# Fitting a nanobody to RecX

A glutamate sits in a loop just after two consecutive arginines, an acidic spot on an arginine-rich surface. That surface belongs to our target, the regulatory protein RecX from Acidithiobacillus.

Target sequence: MTTERSDPTALALRLLARREYGRRELGDKLLRAGCDAGDVALALDALAAAGYQDDARYVEMLTRTRVRQGHGPLRLRQDLQRAGIEVGADPEIDWLQQAQAVCRKRFGNTPPADARDYARRARFLAGRGFTGETIRQVLGAGRERDFAAD

Starting nanobody: EVQLLESGGGEVQPGGSLRLSCAASGFTISSYRMSWYRQAPGKQREWVSVIFPKGAEAYAESVKGRFTISRDNAKNTLYLQMSSLRAEDTAVYYCVRKGGGYYDLYGDDDDYWGQGTLVTVKP

Backbone model:
């Protein structure tokens, strides 16, 4: 902004008209638009108190979206942290069941044929944000030796 | 099934008024952010106004003071009262139900759009 400061409440409502935001992400956008930091803090407090911005609502929807996209908890945590939301509440997601479904969709119902196939599947699931523990449970604990040899 | 049916469009002289309606079915409009968008010939879709579940309203700067969004929850109907109309307000106006709290930073949340109603402000 090269002129007068923008009204953070009006700008925030225009952003929230399009989608939900976490508090930190919304605040960052308002600052980048040239709003005064003190005015931004007051606007965010008022908008959250009135229910127009709600971190819990954002978390619920983002979680549902990431699960629908076949992502794991590490990806969700990364996205929540980027939005400025502390990861404190346990989601009711069975991440093992999720990883099993994602793996089945990509690779079918057969176990890995060899160490190379195991490693390929493990890299895929890791790229989706599943934990090493979950990946091992999905692909079979007895094949961990093949994975670890790399 | 979510359905949005706009009506009330037409031709009007500059300075005139129109009231657009959007009859909604398959959901309760007071539970969602309900919006109006418009698209002038050859232009991209432009956000016009929103009413939030808790009743706050927001407007694009180009229409502020001239347009009023409202709803009738008993009729499940969204309205846009337009006044002091100008030639640049000529567009197809769309009723939109914004995603019901669904967010995807990569744009996967679905909005539901009506078919649109044409507003023509004569030169």
């Amino acid at each position: 902004m090269t002129t007068e400061r923008s009204d953070p409440t009006a700008l925030a409502l225009r952003l929230l008209a399009r989608r939900e935001y976490g508090r930190r992400e919304l605040g960052d956008k308002l600052l980048r638009a040239g709003c005064d930091a003190g005015d931004v803090a007051l606007a965010l407090d008022a908008l959250a108190a009135a229910g127009y911005q709600d971190d819990a609502r954002y978390v619920e929807m983002l979680t549902r979206t990431r699960v629908r996209q076949g992502h794991g908890p590490l990806r969700l945590r990364q996205d929540l942290q980027r939005a400025g939301i502390e990861v404190g509440a346990d989601p009711e997601i069975d991440w093992l069941q999720q990883a099993q479904a994602v793996c089945r969709k990509r690779f079918g119902n057969t176990p890995p044929a060899d160490a190379r196939d195991y490693a390929r599947r493990a890299r895929f699931l890791a790229g989706r944000g599943f934990t090493g523990e979950t990946i091992r449970q999905v692909l079979g604990a007895g094949r961990e030796r093949d994975f670890a040899a790399d | 099934e979510v359905q949005l049916l706009e009506s009330g469009g037409g031709e009007v002289q500059p300075g005139g008024s129109l009231r657009l309606s959007c009859a909604a079915s398959g959901f309760t409009i007071s539970s969602y952010r309900m919006s109006w968008y418009r698209q002038a010939p050859g232009k991209q879709r432009e956000w016009v106004s929103v009413i939030f579940p808790k009743g706050a309203e927001a407007y694009a700067e180009s229409v502020k003071g001239r347009f009023t969004i409202s709803r009738d929850n008993a009729k499940n109907t969204l309205y846009l009262q337009m006044s002091s109309l100008r030639a640049e307000d000529t567009a197809v106006y769309y009723c939109v139900r914004k995603g019901g709290g669904y967010y995807d930073l990569y744009g996967d949340d679905d909005d539901y759009w009506g078919q649109g109603t044409l507003v023509t402000v004569k030169p």

All structures and binding effects here come from prediction, not from experiments. Residues are numbered sequentially along each chain, rather than by an antibody scheme. Mutations are always in the binder, and each variant is compared with the template, the best design so far.

## 1. Y102G/Y106D

Problem: Can Y102G/Y106D, in CDR3, out-bind the starting design?

Solution: Yes, it is predicted to, and it becomes the template. The starting design cannot be placed reliably on RecX, but this variant can. Gly102 only grazes target Arg19 and Thr65, and Asp106 has no consistent partner. Removing bulky rings may help the loop settle, though neither mutation is tested alone.

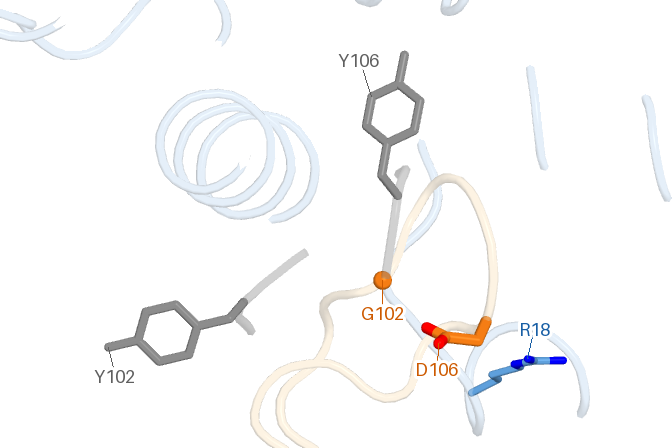
Y102G/Y106D near target Arg18, with the old binder laid onto the new pose (old side chains gray, new ones orange, target residues blue). In every panel, a dashed line is a polar contact in that particular model; the description keeps to bonds found in a majority of the models.

## 2. A58L

Problem: Does A58L, in CDR2, deserve priority when choosing binders to make?

Solution: Yes, predicted binding rises, and the mutation is kept. Alanine merely brushes target Leu13 and Arg14, whereas leucine rests against target Leu13 and Tyr52, plausibly covering a hydrophobic patch. The pose shifts, bringing binder Tyr32 against target Met61 and binder Arg33 against Glu20, the target's loop glutamate.

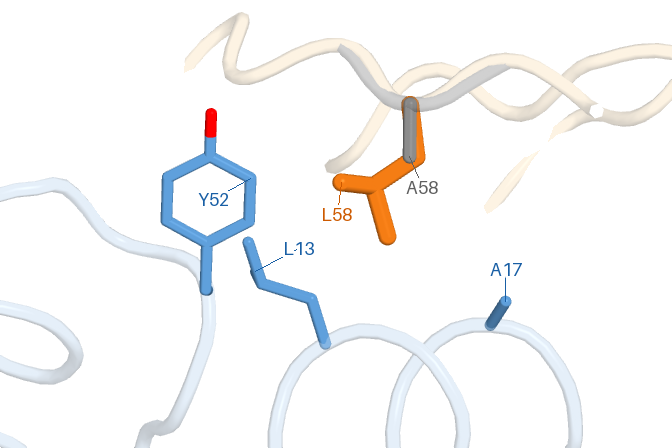
A58L with target Leu13, Ala17 and Tyr52, the old binder laid onto the new pose.

## 3. P53R/Y103L

Problem: Would P53R/Y103L hurt the binder's grip?

Solution: Yes, modelled binding weakens. In CDR2, arginine replaces a proline lying against target Arg57, putting positive charges together. In CDR3, leucine touches target Leu62 and Asp79 but cannot make tyrosine's hydrogen bonds to target Asp79 and Arg82. Either change could be responsible.

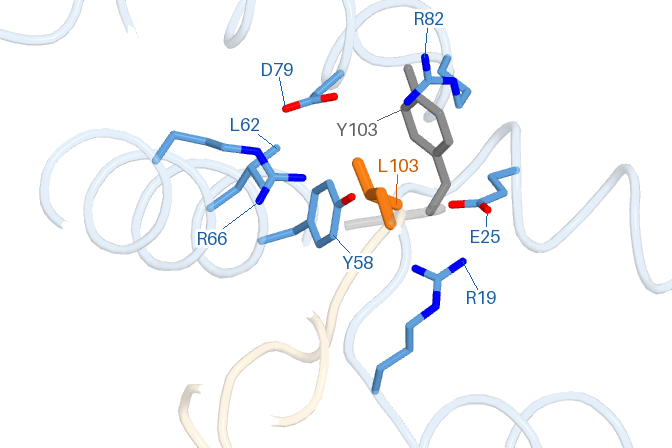
Y103L with target Leu62, Asp79, Arg82 and their neighbours.

## 4. G100M

Problem: Can G100M, in CDR3, out-bind the template?

Solution: Yes, in the prediction it can, and it is carried forward. Glycine scarcely reaches target Met61 and Thr65. Methionine nestles among target Glu20, Tyr58, Met61 and Leu62, and its backbone hydrogen-bonds to that of Glu20. Filling this largely hydrophobic space seems to outweigh the contacts binder Tyr103 loses with target Asp79 and Arg82.

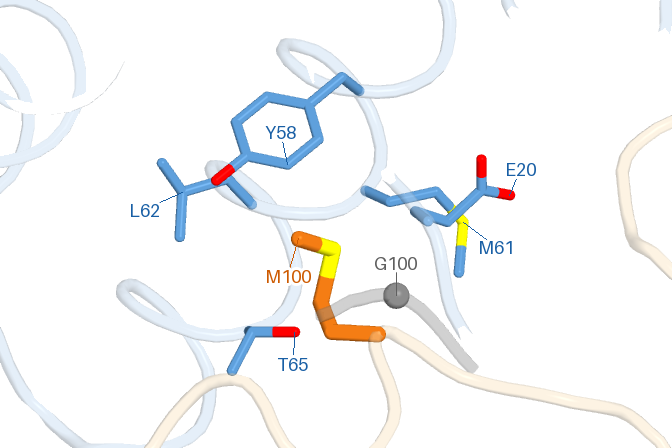
G100M with target Glu20, Tyr58, Met61, Leu62 and Thr65.

## 5. M100V/D110Q

Problem: Should M100V/D110Q, both in CDR3, be a priority?

Solution: No, predicted binding falls sharply. Valine keeps target Met61 and Leu62 but loses Glu20 and Tyr58. Gln110 touches target Thr65 and Arg68 but, being neutral, cannot replace aspartate's salt bridge to Arg68. Both losses may contribute.

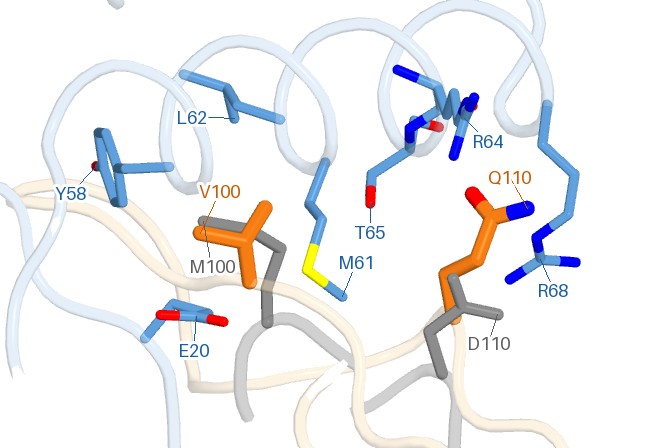
M100V/D110Q with target residues including Glu20, Met61, Leu62 and Arg68.

## 6. A56L

Problem: Would A56L, in CDR2, loosen the binder's hold?

Solution: Yes, computed binding is much weaker. Leucine keeps alanine's contact with target Tyr52 and adds target Leu13, but binder Arg33 and Trp47 lose interactions with target Ala17. Perhaps the extra bulk, on a patch binder Leu58 already occupies, disturbs the surrounding fit.

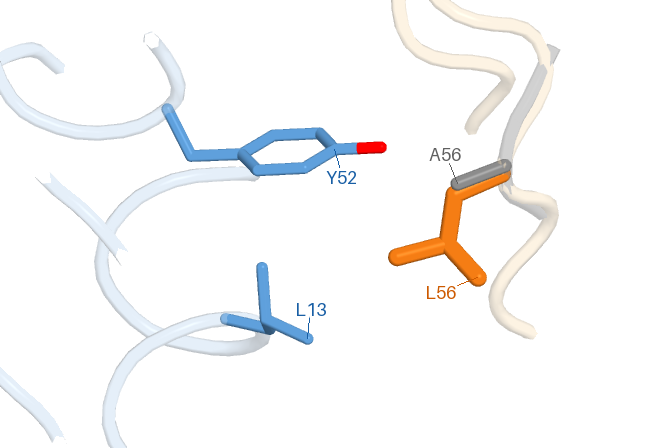
A56L with target Leu13 and Tyr52, the old binder laid onto the new pose.

## 7. P53E

Problem: Can P53E, in CDR2, beat the template?

Solution: No, it is predicted to fall short. Glutamate might seem a natural partner for target Arg57, yet it makes no lasting contact. The pose shifts, and binder Tyr32 loses target Met61 and Arg64. Since variants with either charge here do worse, proline's rigid shape may be what counts.

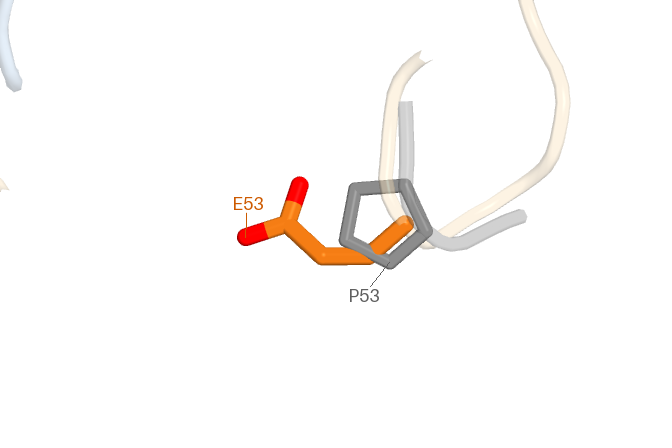
P53E, the old binder laid onto the new pose, with no target residue close enough to draw.

## 8. R33H/G99Y

Problem: Is R33H/G99Y worth prioritizing?

Solution: No, expected binding drops steeply, and no dependable pose emerges. In the template, CDR1's Arg33 hydrogen-bonds to the backbone of target Leu16 and Ala17 and forms a salt bridge with target Glu20. Histidine is shorter and mostly neutral. In CDR3, tyrosine may crowd the spot where Gly99 skims target Glu20 and Met61. The two effects cannot be separated.

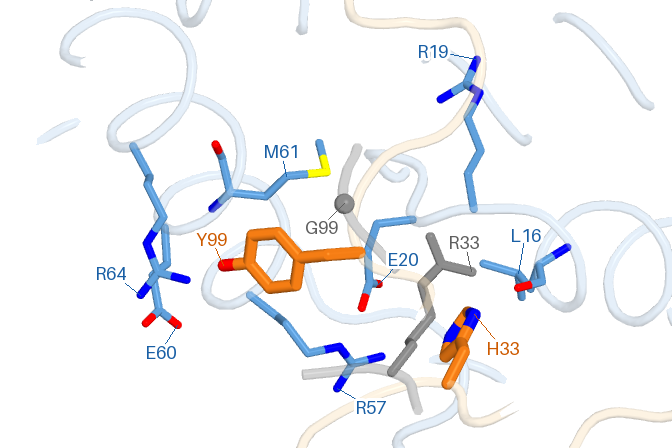
R33H/G99Y with target residues including Leu16, Arg19, Glu20 and Met61.

## 9. V50E/K54Q

Problem: Would V50E/K54Q, both in CDR2, hurt the grip?

Solution: Yes, predicted binding suffers badly, and the binder's placement becomes uncertain. V50E puts a charge where valine meets the nonpolar target Ala17. K54Q removes a lysine that lies against target Gly51 and pairs with target Asp54. Either could be costly.

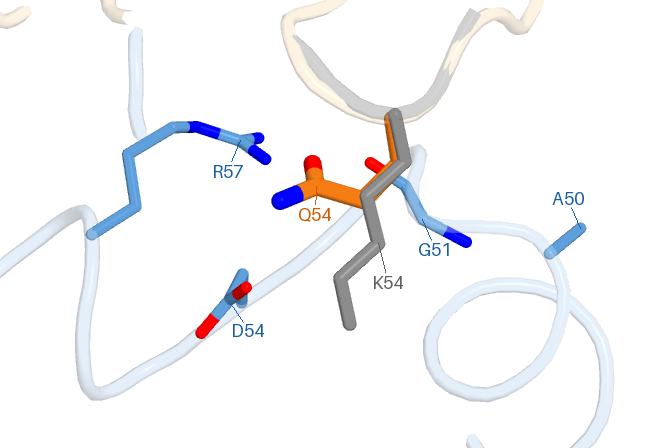
K54Q with target Ala50, Gly51, Asp54 and Arg57, the variant laid onto the template's pose.

## 10. M100V

Problem: Can M100V alone out-bind the template?

Solution: No, its modelled binding falls short. Valine still touches target Glu20, Tyr58, Met61 and Leu62, but the backbone hydrogen bond to Glu20 disappears. Branching close to the backbone may constrain the loop. The drop is smaller than in variant 5, suggesting that D110Q does additional harm there.

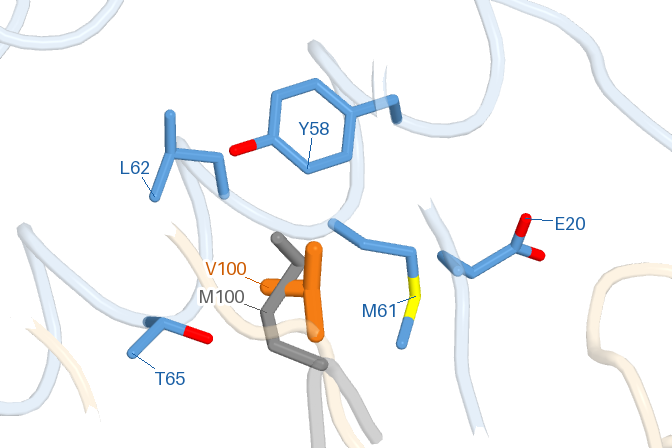
M100V with target Glu20, Tyr58, Met61, Leu62 and Thr65.

## 11. P53K/M100G/Y103L

Problem: Should P53K/M100G/Y103L move up the queue?

Solution: No, predicted binding is far poorer, with no trustworthy pose. Lysine could repel target Arg57, glycine gives up methionine's packing, and leucine replaces a tyrosine only lightly touching target Arg19, Tyr58 and Asp79. No single mutation can be blamed.

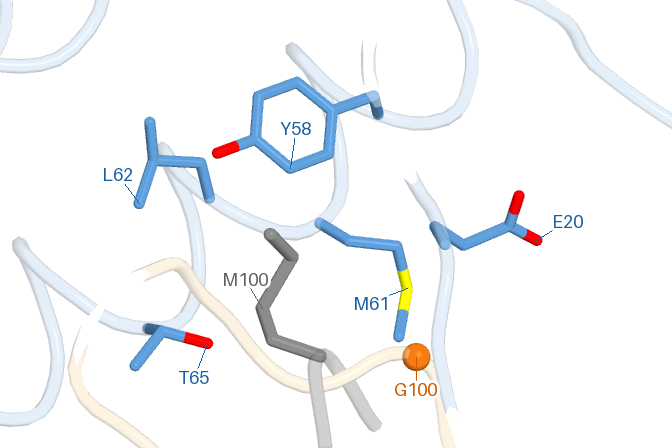
M100G with target Glu20, Tyr58, Met61, Leu62 and Thr65.

## 12. M100G/L105D/D109Y

Problem: Would M100G/L105D/D109Y, all in CDR3, weaken the grip?

Solution: No, it is predicted to improve it, and all three mutations join the template. Methionine's packing goes, but the Gly100 backbone hydrogen-bonds to target Thr65. Positions 105 and 109 previously lacked stable partners. Now Tyr109 leans on target Thr65, while Asp105 brushes target Arg19 and Glu25.

The pose shifts: framework Trp47 gains a hydrogen bond to the backbone of target Ala17 and contact with target Arg18, while binder Arg33 loses its salt bridge. Methionine's benefit apparently depends on the rest of the loop, and this gain belongs to the combination.

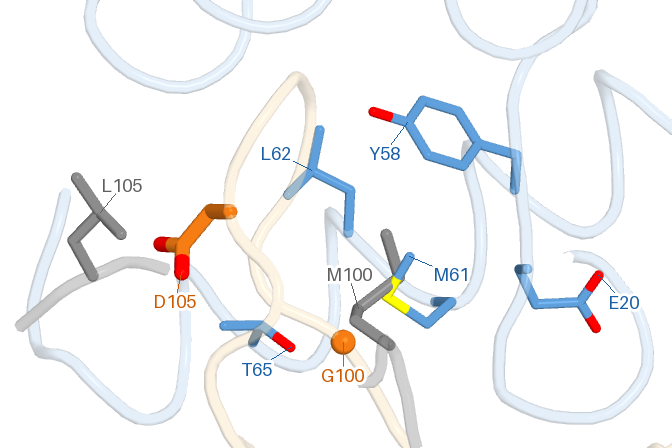
M100G/L105D with target Glu20, Tyr58, Met61, Leu62 and Thr65.

## 13. Y109K

Problem: Can Y109K, in CDR3, outdo the template?

Solution: No, it is predicted to fall far short. Lysine loses the ring's contact with target Thr65 and only grazes target Arg68, another positive residue. Binder Gly100 and Trp47 also lose their new hydrogen bonds, so tyrosine probably helps hold the wider arrangement together.

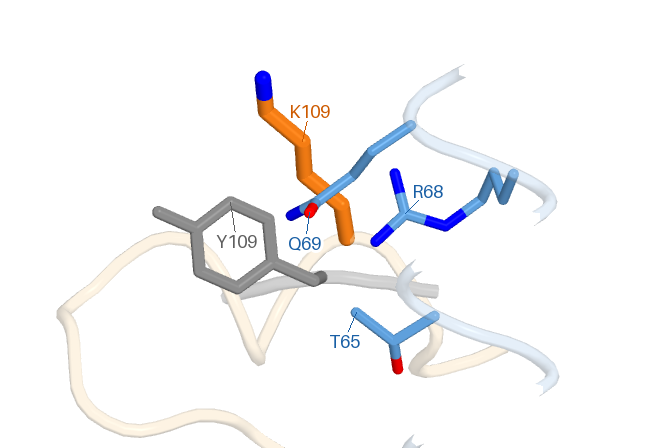
Y109K with target Thr65, Arg68 and Gln69.

## 14. V50W/K54Y

Problem: Does V50W/K54Y, in CDR2, merit priority?

Solution: No, computed binding plunges, and the binder has no clear placement. In the template, Val50 just reaches target Ala17 and Lys54 rests on target Gly51. Large aromatic rings may not fit, though without a reliable pose that remains a guess.

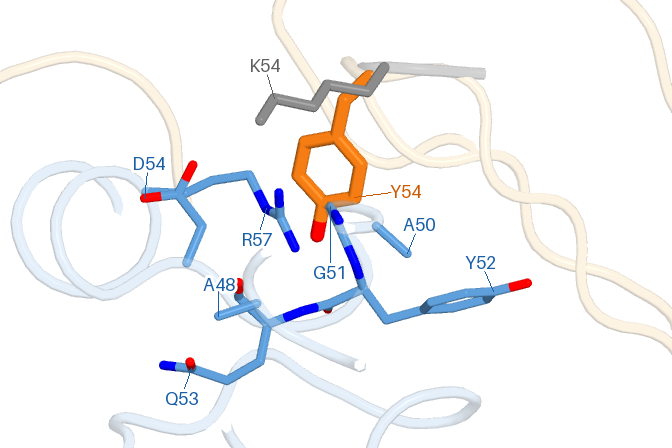
K54Y near target Gly51, Tyr52 and Asp54, the variant laid onto the template's pose.

## 15. Y103L/D105P/Y109E

Problem: Would Y103L/D105P/Y109E, all in CDR3, hurt the hold on RecX?

Solution: Yes, predicted binding weakens greatly. The template's Tyr103 lies against target Arg24, Glu25 and Arg82 and hydrogen-bonds to target Asp28, whereas leucine meets only target Tyr58. Pro105 finds no regular partner, and Glu109 trades packing against target Thr65 for a hydrogen bond to target Gln69. The pose shifts, perhaps reflecting both the lost rings and a stiffer loop.

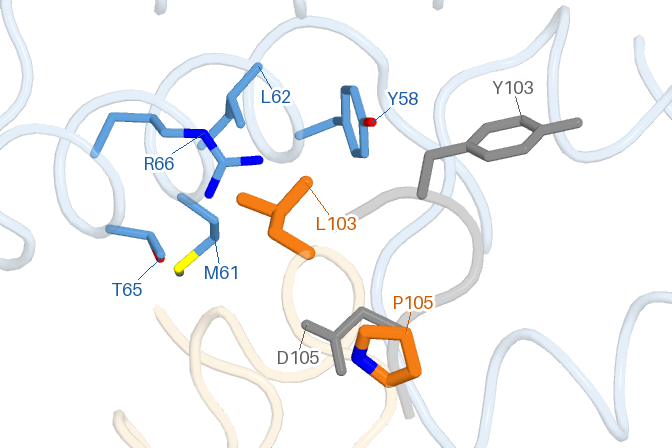
Y103L/D105P with target Tyr58, Met61, Leu62, Thr65 and Arg66, the old binder laid onto the new pose.

## What RecX wants from a binder

The best design is variant 12, which carries A58L/Y102G/L105D/Y106D/D109Y relative to the start. Its interface is modelled with confidence, and its predicted binding is far better than the starting design's.

Final sequence: EVQLLESGGGEVQPGGSLRLSCAASGFTISSYRMSWYRQAPGKQREWVSVIFPKGAELYAESVKGRFTISRDNAKNTLYLQMSSLRAEDTAVYYCVRKGGGGYDDDGDYDDYWGQGTLVTVKP

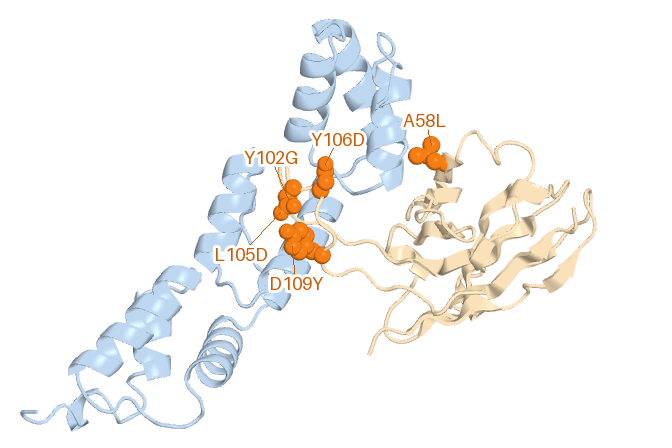
The final complex, with the target pale blue, the binder pale orange and side chains that differ from the start as orange spheres.

In CDR2, the predictions favor leucine at 58 against target Leu13, Ala17 and Tyr52, with a small alanine at 56 and proline at 53. Binder Arg33 and Trp47 supply hydrogen bonds to the target backbone around Ala17.

In CDR3, they favor tyrosine at 109 against target Thr65, accompanied by glycine at 100, and a tyrosine at 103 that both packs and hydrogen-bonds. Acidic side chains complement the arginines: binder Asp106 pairs with target Arg19, and binder Asp110 with target Arg64 and Arg68.

The single mutations argue against leucine at 56, glutamate at 53, valine at 100 and lysine at 109. Replacing binder Arg33, Val50, Lys54, Tyr103 or Asp110 also looks risky in the predictions, though that evidence comes only from combined mutations.